# Side-chain replacements in a minibinder against a SnoaL-like domain-containing protein

The target is a SnoaL-like domain-containing protein from Gammaproteobacteria.

Target sequence: MTKTMASALWLQNFTAVYRELGTDNLEALRKIYHPEVVFCDPLHRVEGLDNLLGYFQGLYRQVISCEFTIEHVFEQQGEAAVYWTMTFRHKQLNASQPMVVEGHSRLKAKDNKVVYHRDYFDVGAMLYEQLPLLGGLIRAVKRRAVN

Starting binder sequence: SDQLLLEIVNLYEEITEQFKQQGMMAELFNFIIEFSAQLKGVYNLLENGETEEFERKAKKLRKILRDALESLKAGTLTPSDHDDVIDEMDEIH

Computed backbone of the complex, before any changes:
């Protein structure tokens, strides 16, 4: 039991920061990322810690609230997979009601900091209700034009 | 007004095709979210008979989309320019 609890310090720091991460404490990310970090999600690739903070600040402009729950952590030799659930509210999505997204992060460490971080999650699930509504609206517009 | 809405939808479809062809999937995702809100907004104005407000906002939306499409076709739309397009659309209302 104690052998399986001996996570590397970089990973302990990473999970501790993300458990408390919200929209108003993004500077805490500087504690866990290497200056040369490469960050990827399904939408963007970002290089460098300053650029990463700018990217998160941009993302969170439209986010009313956000909370991460760490579900499972798998670690081997300076790499990890962290499975999480994110509950968030977005100004333009789901009428600002809470949304839940499940995902996971592939992490690599250098100098006791995260130097590679790639998020995997279903972007389509975030748009699921919006796409059919937009399609219907577009169809209505085209019908009006034909008479 | 029906023609103006149709022009807006056609511009949307051309812009999304350009994003796909150029591999700009992050831009496409954000554009769909913002466009959905703006199209709904102007459509509702027309349905409610708010013709003056509809014309003002729909023409502004059309201009934003036309300028964005022109930049996309010329290969000159930077990520910062895309953020500006989103901000301009958001400010219509």
């Amino acid at each position: 039991m104690t052998k399986t609890m001996a996570s590397a310090l970089w990973l302990q720091n990473f999970t501790a920061v993300y458990r408390e991460l919200g929209t108003d404490n993004l500077e805490a990310l500087r504690k866990i990322y290497h200056p040369e970090v490469v960050f990827c999600d399904p939408l963007h690739r970002v290089e460098g810690l300053d650029n990463l903070l700018g990217y998160f600040q941009g993302l969170y402009r439209q986010v009313i609230s956000c909370e991460f729950t760490i579900e499972h952590v798998f670690e081997q030799q300076g790499e990890a997979a962290v499975y999480w659930t994110m509950t968030f509210r977005h100004k333009q999505l789901n009428a600002s009601q809470p949304m839940v997204v499940e995902g996971h992060s592939r992490l690599k460490a250098k100098d006791n900091k995260v130097v590679y971080h790639r998020d995997y999650f279903d972007v389509g699930a975030m748009l699921y209700e919006q796409l059919p509504l937009l399609g219907g609206l577009i169809r209505a517009v085209k019908r009006r034009a034909v008479n | 007004s029906d023609q103006l809405l149709l022009e807006i939808v056609n511009l949307y479809e051309e812009i999304t095709e350009q994003f796909k062809q150029q591999g700009m999937m992050a831009e496409l995702f954000n554009f769909i979210i913002e466009f959905s809100a703006q199209l709904k907004g102007v459509y509702n104005l027309l349905e409610n008979g708010e013709t003056e407000e509809f014309e003002r906002k729909a023409k502004k939306l059309r201009k934003i989309l036309r300028d964005a499409l022109e930049s996309l076709k010329a290969g000159t739309l930077t990520p910062s320019d895309h953020d500006d397009v989103i901000d301009e659309m958001d400010e219509i209302h």

All structures and effects on binding are a prediction model's estimates, presumably reasonable but never measured.

## Round 1: p.Asn30Leu

With p.Asn30Leu in helix 2, the binder is about as likely to bind as the starting design, by the model. Binder Asn30 has no stable contact with the target, and leucine only grazes target His44, so it apparently buries little of its nonpolar surface. Although binder Asp90 gains a salt bridge to target Lys91, the starting design remains the baseline.

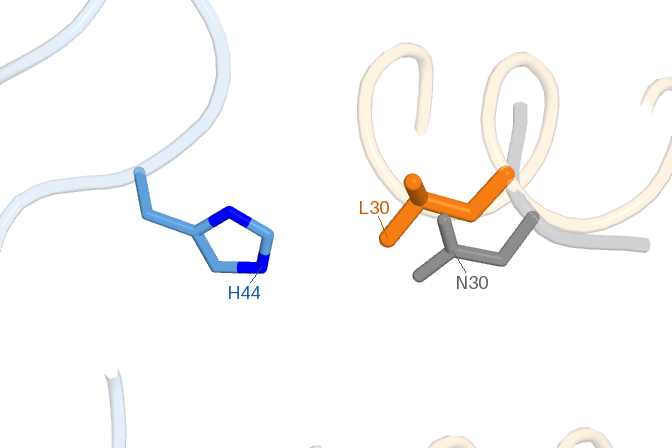
Close-up of p.Asn30Leu beside target His44, with the old side chain gray, the new one orange and the target's residues blue. Here and below, any dashes link polar atoms that lie close in one sampled model; the text follows the consensus of the predictions, so the two can differ.

## Round 2: p.Leu5Phe and p.Asp90Pro

Together, p.Leu5Phe and p.Asp90Pro make binding less likely in the model. In the baseline, binder Leu5 in helix 1 rests against target Val141, and binder Asp90 in helix 4 hydrogen-bonds to target Gln92. The variant cannot be placed reliably on the target. Phenylalanine may crowd its site and proline may disrupt its helix, but their effects are not separable.

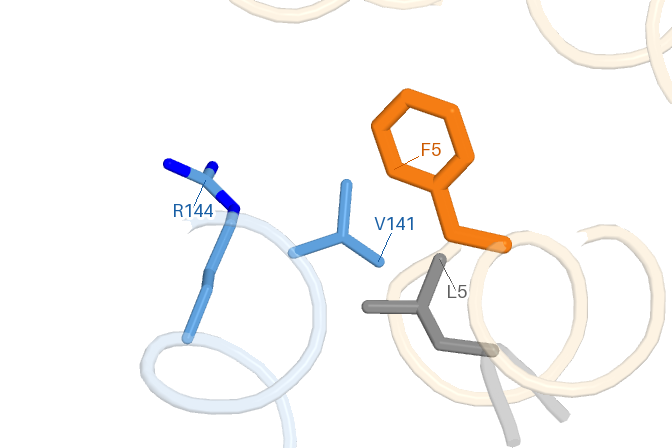
The p.Leu5Phe site with target Val141 and Arg144.

## Round 3: p.Ile33Asn and p.Asp90His

The model rates a design carrying p.Ile33Asn and p.Asp90His as less likely to bind. Binder Ile33 in helix 2 lies against target Gln92, Leu93 and Leu127, a largely nonpolar patch that probably suits asparagine poorly. Histidine may also disturb the hydrogen bond from binder position 90 to target Gln92. No dependable complex emerges to test either explanation.

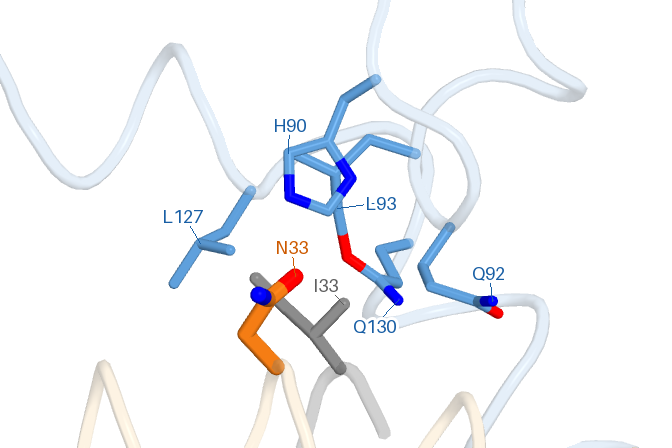
The p.Ile33Asn site among target His90, Gln92, Leu93, Leu127 and Gln130.

## Round 4: p.Leu39Ala

The helix 2 replacement p.Leu39Ala leaves the modelled likelihood of binding essentially unchanged and is not kept. Binder Leu39 packs against target Leu137, which alanine scarcely reaches. Binder Tyr43 loses target Ala140, while binder Ile32 meets target Leu131 and binder Asp90 pairs with target Lys91. These gains may offset the lost packing.

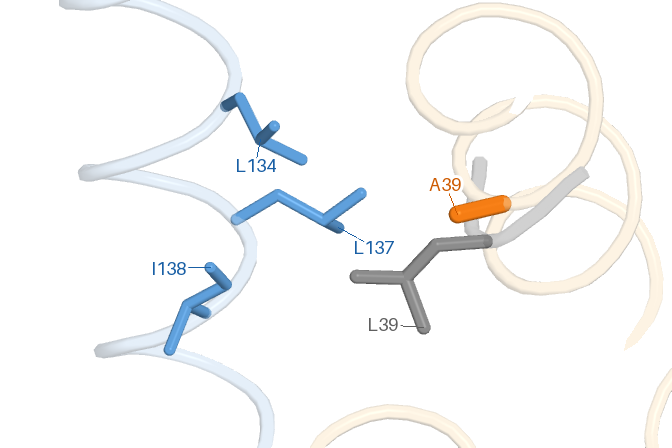
View of p.Leu39Ala with target Leu134, Leu137 and Ile138.

## Round 5: p.Ala26Gly

By the model, p.Ala26Gly in helix 2 makes the design more likely to bind, and it enters the baseline. Alanine sits against target Leu43 and His44, whereas glycine only brushes them. Elsewhere, binder Glu34 gains packing and a hydrogen bond with target Gln92, and binder Asp84 forms a salt bridge with target Arg61. Glycine usually costs helix stability, but removing the methyl group may let this helix settle better against the target.

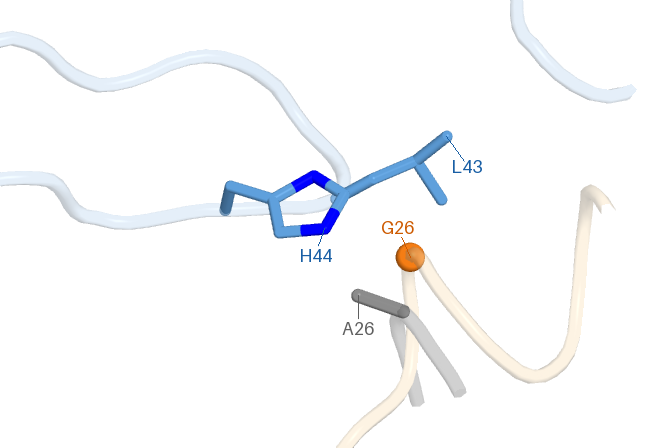
View of p.Ala26Gly with target Leu43 and His44.

## Round 6: p.Glu34Arg

Predicted binding becomes less likely with p.Glu34Arg in helix 2. Binder Glu34 lies against target Gln92 and hydrogen-bonds to it, while the arginine variant has no trustworthy placement. Arginine is longer, oppositely charged and a hydrogen-bond donor, so it plausibly cannot take over the carboxylate's role as an acceptor.

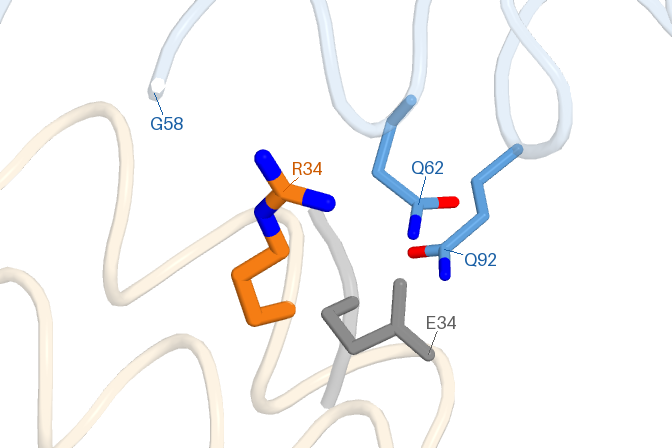
The p.Glu34Arg site with target Gly58, Gln62 and Gln92.

## Round 7: p.Gly26Ala and p.Ala37Ser

Combining p.Gly26Ala and p.Ala37Ser in helix 2 yields a design less likely to bind, by the model. Binder Ser37 keeps alanine's packing against target Gln92 and adds a hydrogen bond, while binder position 26 still only skims target Leu43 and His44. In helix 4, however, binder Asp84 loses its salt bridge to target Arg61, and binder Asp87 its hydrogen bond to target Gln62. Round 5 points to the restored methyl group, although serine may contribute.

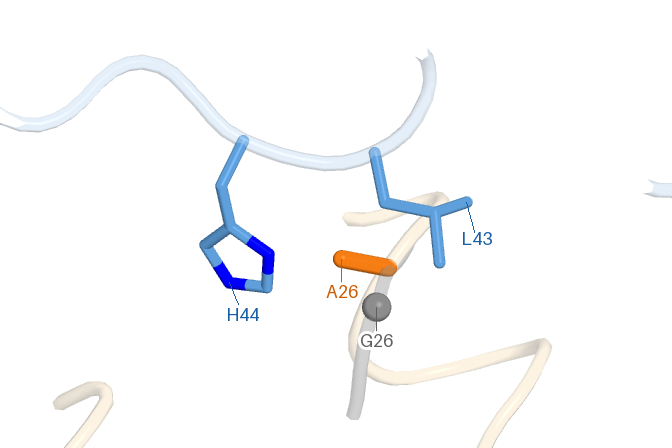
Close-up of p.Gly26Ala beside target Leu43 and His44.

## Round 8: p.Leu39Trp

The replacement p.Leu39Trp makes binding far less likely in the model. Leucine fits against target Leu137, but with tryptophan no reliable arrangement of the complex is found. Since alanine is tolerated in round 4, the likely problem is a lack of room for the indole ring.

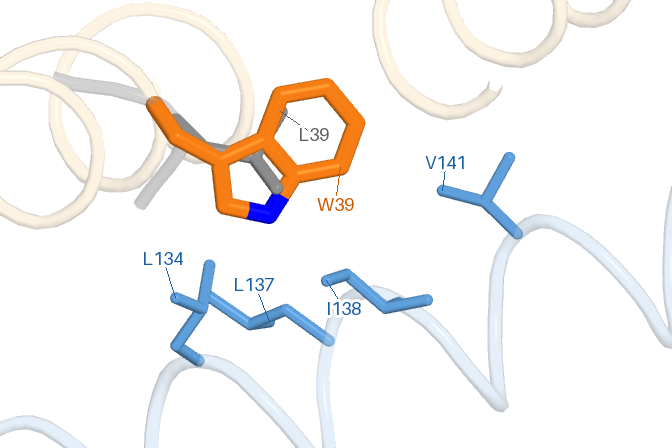
The p.Leu39Trp site among target Leu134, Leu137, Ile138 and Val141.

## Round 9: p.Glu34Asp and p.Leu39Val

With p.Glu34Asp and p.Leu39Val, the design is predicted to be less likely to bind. Valine maintains packing against target Leu137. Aspartate loses the hydrogen bond to target Gln92 and only grazes target Gln62, His90 and Gln92, suggesting that it is too short. The binder also loses its contact with target Ala140 and its Asp84 salt bridge, despite some gains elsewhere. Neither replacement is tested alone.

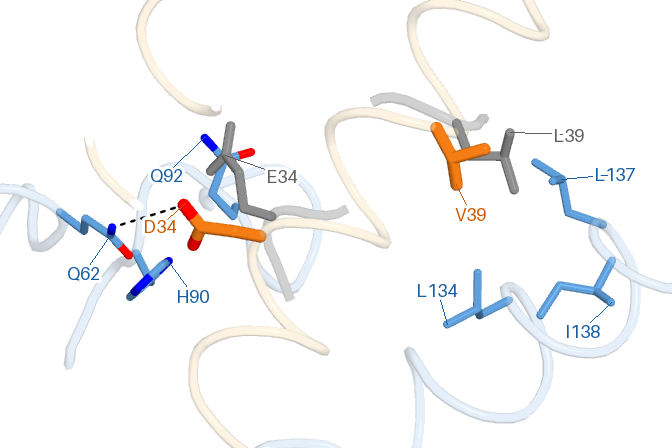
View of p.Leu39Val and p.Glu34Asp with target Gln62, His90, Gln92, Leu134, Leu137 and Ile138.

## Round 10: p.Pro79Leu and p.Asp83Phe

The helix 4 pair p.Pro79Leu and p.Asp83Phe makes binding more likely, by the model, and both are carried forward. Binder Pro79 has no lasting contact, whereas leucine reaches target His44. Binder Asp83 lies against target Arg61, while phenylalanine covers target Tyr55, Gly58 and Leu59. Glycine leaves an opening on the target helix that plausibly suits a ring. Binder Glu27 also gains a hydrogen bond to target His44, and binder Ile32 meets target Leu131. The credit belongs to the pair.

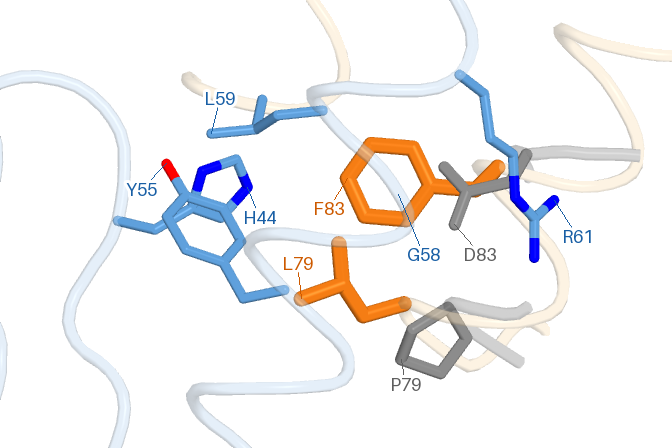
View of p.Asp83Phe and p.Pro79Leu with target His44, Tyr55, Gly58, Leu59 and Arg61.

## Round 11: p.Leu79Gln and p.Asp84Lys

The model judges binding less likely after p.Leu79Gln and p.Asp84Lys. Glutamine gives up leucine's packing against target His44 and only brushes target Tyr55. Lysine loses the salt bridge to target Arg61, whose positive charge may repel it. Binder contacts through Glu27, Ile32 and Asp87 also disappear, and either replacement could be responsible.

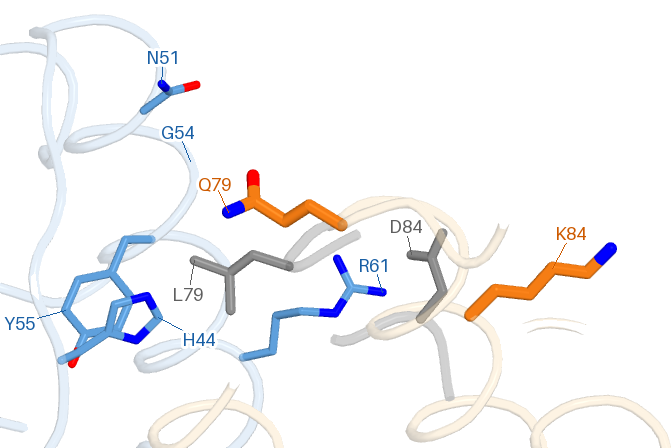
The p.Leu79Gln and p.Asp84Lys sites with target His44, Asn51, Gly54, Tyr55 and Arg61.

## Round 12: p.Leu39Arg

A binder bearing p.Leu39Arg is far less likely to bind, according to the model. Where leucine meets target Leu137, arginine would push a long, charged side chain into nonpolar surroundings. The complex is too uncertain to show new contacts, but excess size would fit the tryptophan result, and burying a charge may add to the cost.

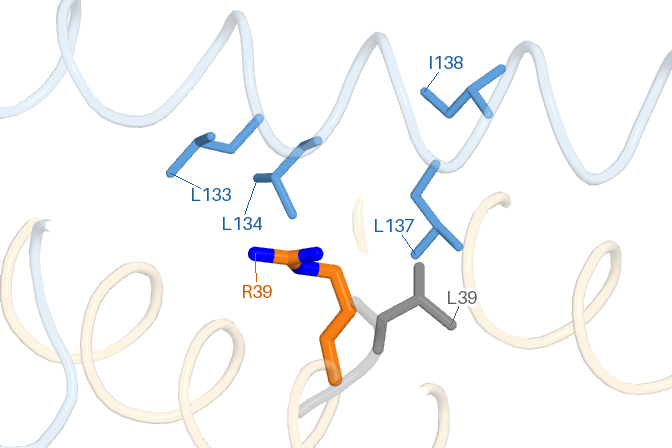
Close-up of p.Leu39Arg among target Leu133, Leu134, Leu137 and Ile138.

## Round 13: p.Glu27Asp and p.Asp84Asn

Pairing p.Glu27Asp with p.Asp84Asn makes predicted binding far less likely. Binder Glu27 in helix 2 packs and hydrogen-bonds with target His44, which the shorter aspartate hardly reaches. Neutral asparagine cannot maintain the salt bridge to target Arg61. Binder Glu34 also releases target Gln92, and binder Phe83 loses target Leu59, so these conservative replacements together seem to loosen the wider interface.

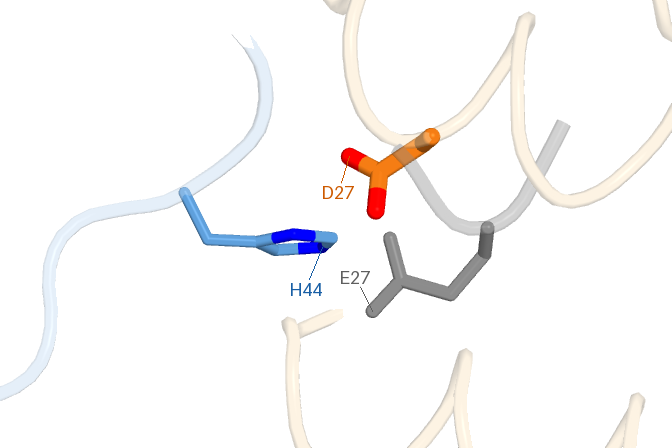
The p.Glu27Asp site beside target His44.

## Round 14: p.Glu27Ser and p.Glu34Gln

The design with p.Glu27Ser and p.Glu34Gln is much less likely to bind in the model. Serine keeps only a glancing contact with target His44, and glutamine stays against target Gln92 without the hydrogen bond. Binder Phe29, Leu79 and Asp84 lose contacts with target Met126, His44 and Arg61, respectively. Reach at binder position 27 and charge at 34 may both matter.

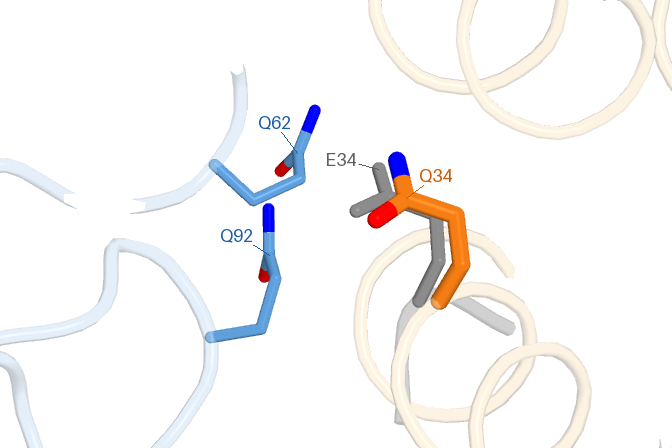
View of p.Glu34Gln with target Gln62 and Gln92.

## Round 15: p.Asp2Asn and p.Gly26Ala

By the model, p.Asp2Asn with p.Gly26Ala leaves the design far less likely to bind. In helix 1, binder Asn2 still lies against target Arg144 but trades the salt bridge for hydrogen bonds to its side chain and backbone. Binder Ala26 meets target Leu43 and His44 more fully than glycine does. Earlier rounds already disfavor that alanine, and the lost charge may add to the penalty.

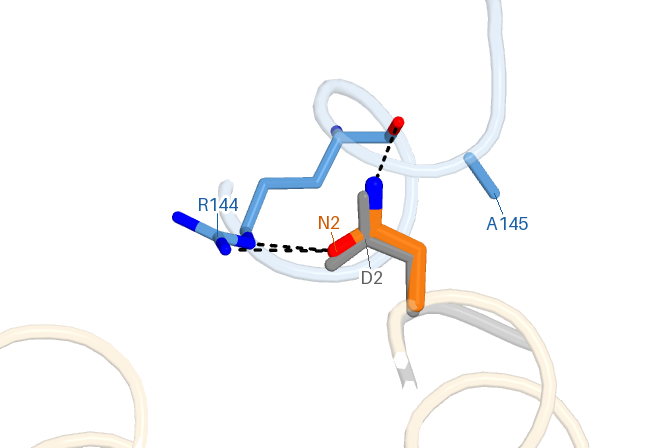
Close-up of p.Asp2Asn with target Arg144 and Ala145.

## Round 16: p.His82Asn and p.Asp90Ser

With p.His82Asn and p.Asp90Ser in helix 4, binding is more likely by the model, and both join the baseline. Binder position 82 has no persistent target contact before or after. Serine gives up aspartate's salt bridge to target Lys91 and hydrogen bond to target Gln92, and only skims target Gln62. The contacts do not explain the gain.

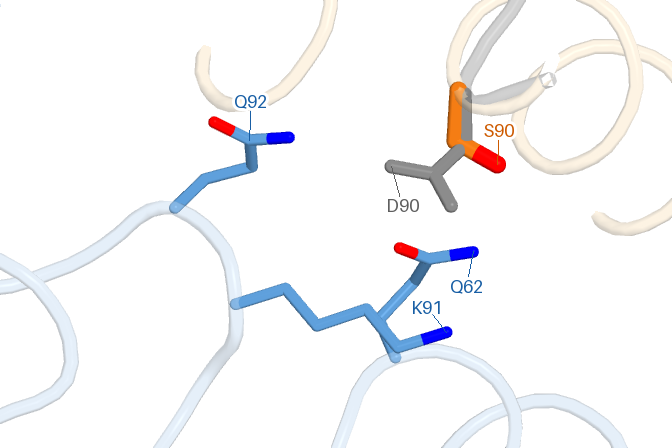
The p.Asp90Ser site with target Gln62, Lys91 and Gln92.

## Round 17: p.Asn30Leu

On this baseline, p.Asn30Leu makes the design more likely to bind in the model and is retained. Binder Asn30 now lightly contacts target Leu43, His44 and Leu59, and leucine packs against the two target leucines, a good nonpolar match. The same replacement is neutral in round 1. The intervening changes presumably bring this position within reach of the patch, where binder Phe83 also meets target Leu59.

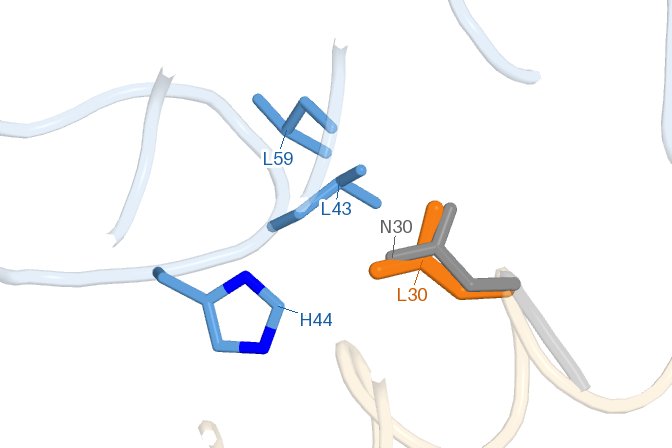
View of p.Asn30Leu with target Leu43, His44 and Leu59.

## Round 18: p.Phe83Asp and p.Asp87Glu

The model finds binding far less likely with p.Phe83Asp and p.Asp87Glu. Aspartate keeps contact with target Gly58 but loses the ring's packing against target Tyr55 and Leu59. Binder Glu87 forms a salt bridge with target Arg61, which binder Asp87 only grazes. Binder Glu27 loses a backbone hydrogen bond with target His44, and binder Ile86 leaves target Gln62. The new ion pair apparently cannot make up for these losses.

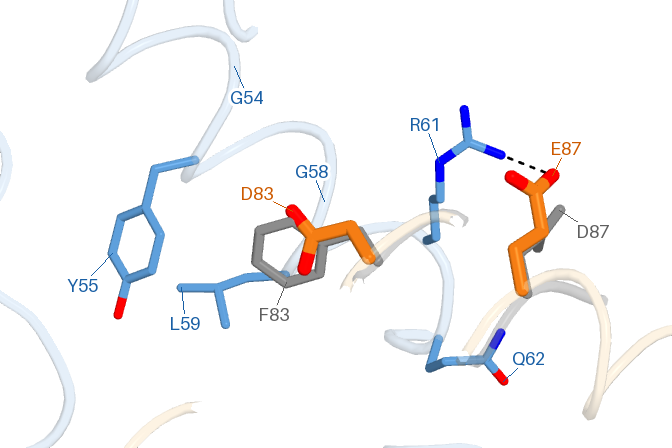
The p.Phe83Asp and p.Asp87Glu sites with target Gly54, Tyr55, Gly58, Leu59, Arg61 and Gln62.

## Round 19: p.Gly26Tyr and p.Leu79Glu

Together, p.Gly26Tyr and p.Leu79Glu make predicted binding far less likely. In the baseline, binder Gly26 lies near target Leu43 and His44, and binder Leu79 rests on target His44 and Tyr55. The variant has no reliable placement. Tyrosine probably crowds a site where even alanine is disfavored, and glutamate may spoil leucine's packing, but their shares are unknown.

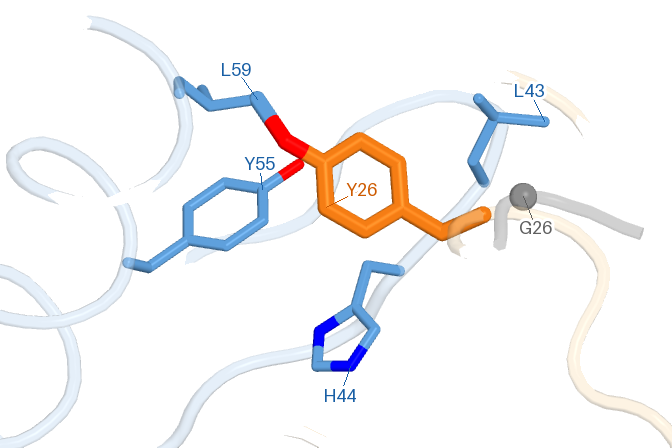
Close-up of p.Gly26Tyr with target Leu43, His44, Tyr55 and Leu59.

## The final design and what the predictions favor

The best design is the baseline from round 17, carrying p.Ala26Gly, p.Asn30Leu, p.Pro79Leu, p.His82Asn, p.Asp83Phe and p.Asp90Ser. By the model, it is far more likely to bind than the starting design, and its interface is predicted with confidence.

Final binder sequence: SDQLLLEIVNLYEEITEQFKQQGMMGELFLFIIEFSAQLKGVYNLLENGETEEFERKAKKLRKILRDALESLKAGTLTLSDNFDVIDEMSEIH

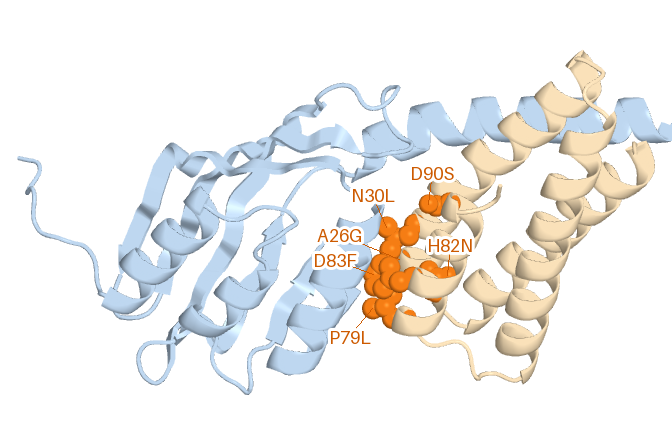
The whole final complex, with the target pale blue, the binder pale orange and side chains that differ from the start as orange spheres.

The predictions favor a broad nonpolar face on the binder. Binder Leu5, Leu6, Val9, Tyr12, Phe35, Leu39 and Tyr43 cover the target's helical surface from Leu134 to Ala145. Binder Phe29, Ile32 and Ile33 cover target Leu43, Leu93 and the stretch from Val123 to Leu131. Many of these positions are never varied, so their roles rest on modelled contacts alone. Around target Leu43, His44, Tyr55, Gly58 and Leu59, the favored binder has leucines at 30 and 79, phenylalanine at 83 and glycine at 26.

For polar contacts, the predictions favor acidic side chains of suitable length: binder Glu27 for target His44, binder Glu34 for target Gln92, binder Asp84 for target Arg61 and binder Asp2 for target Arg144. Most of this evidence comes from paired replacements, and the aspartate at binder position 90 appears dispensable.

On the binder, the predictions argue against adding a side chain at 26, placing a bulky or positively charged one at 39, introducing polar residues at 33, 79 or 83, and shortening, neutralizing or reversing the charge of the favored acids.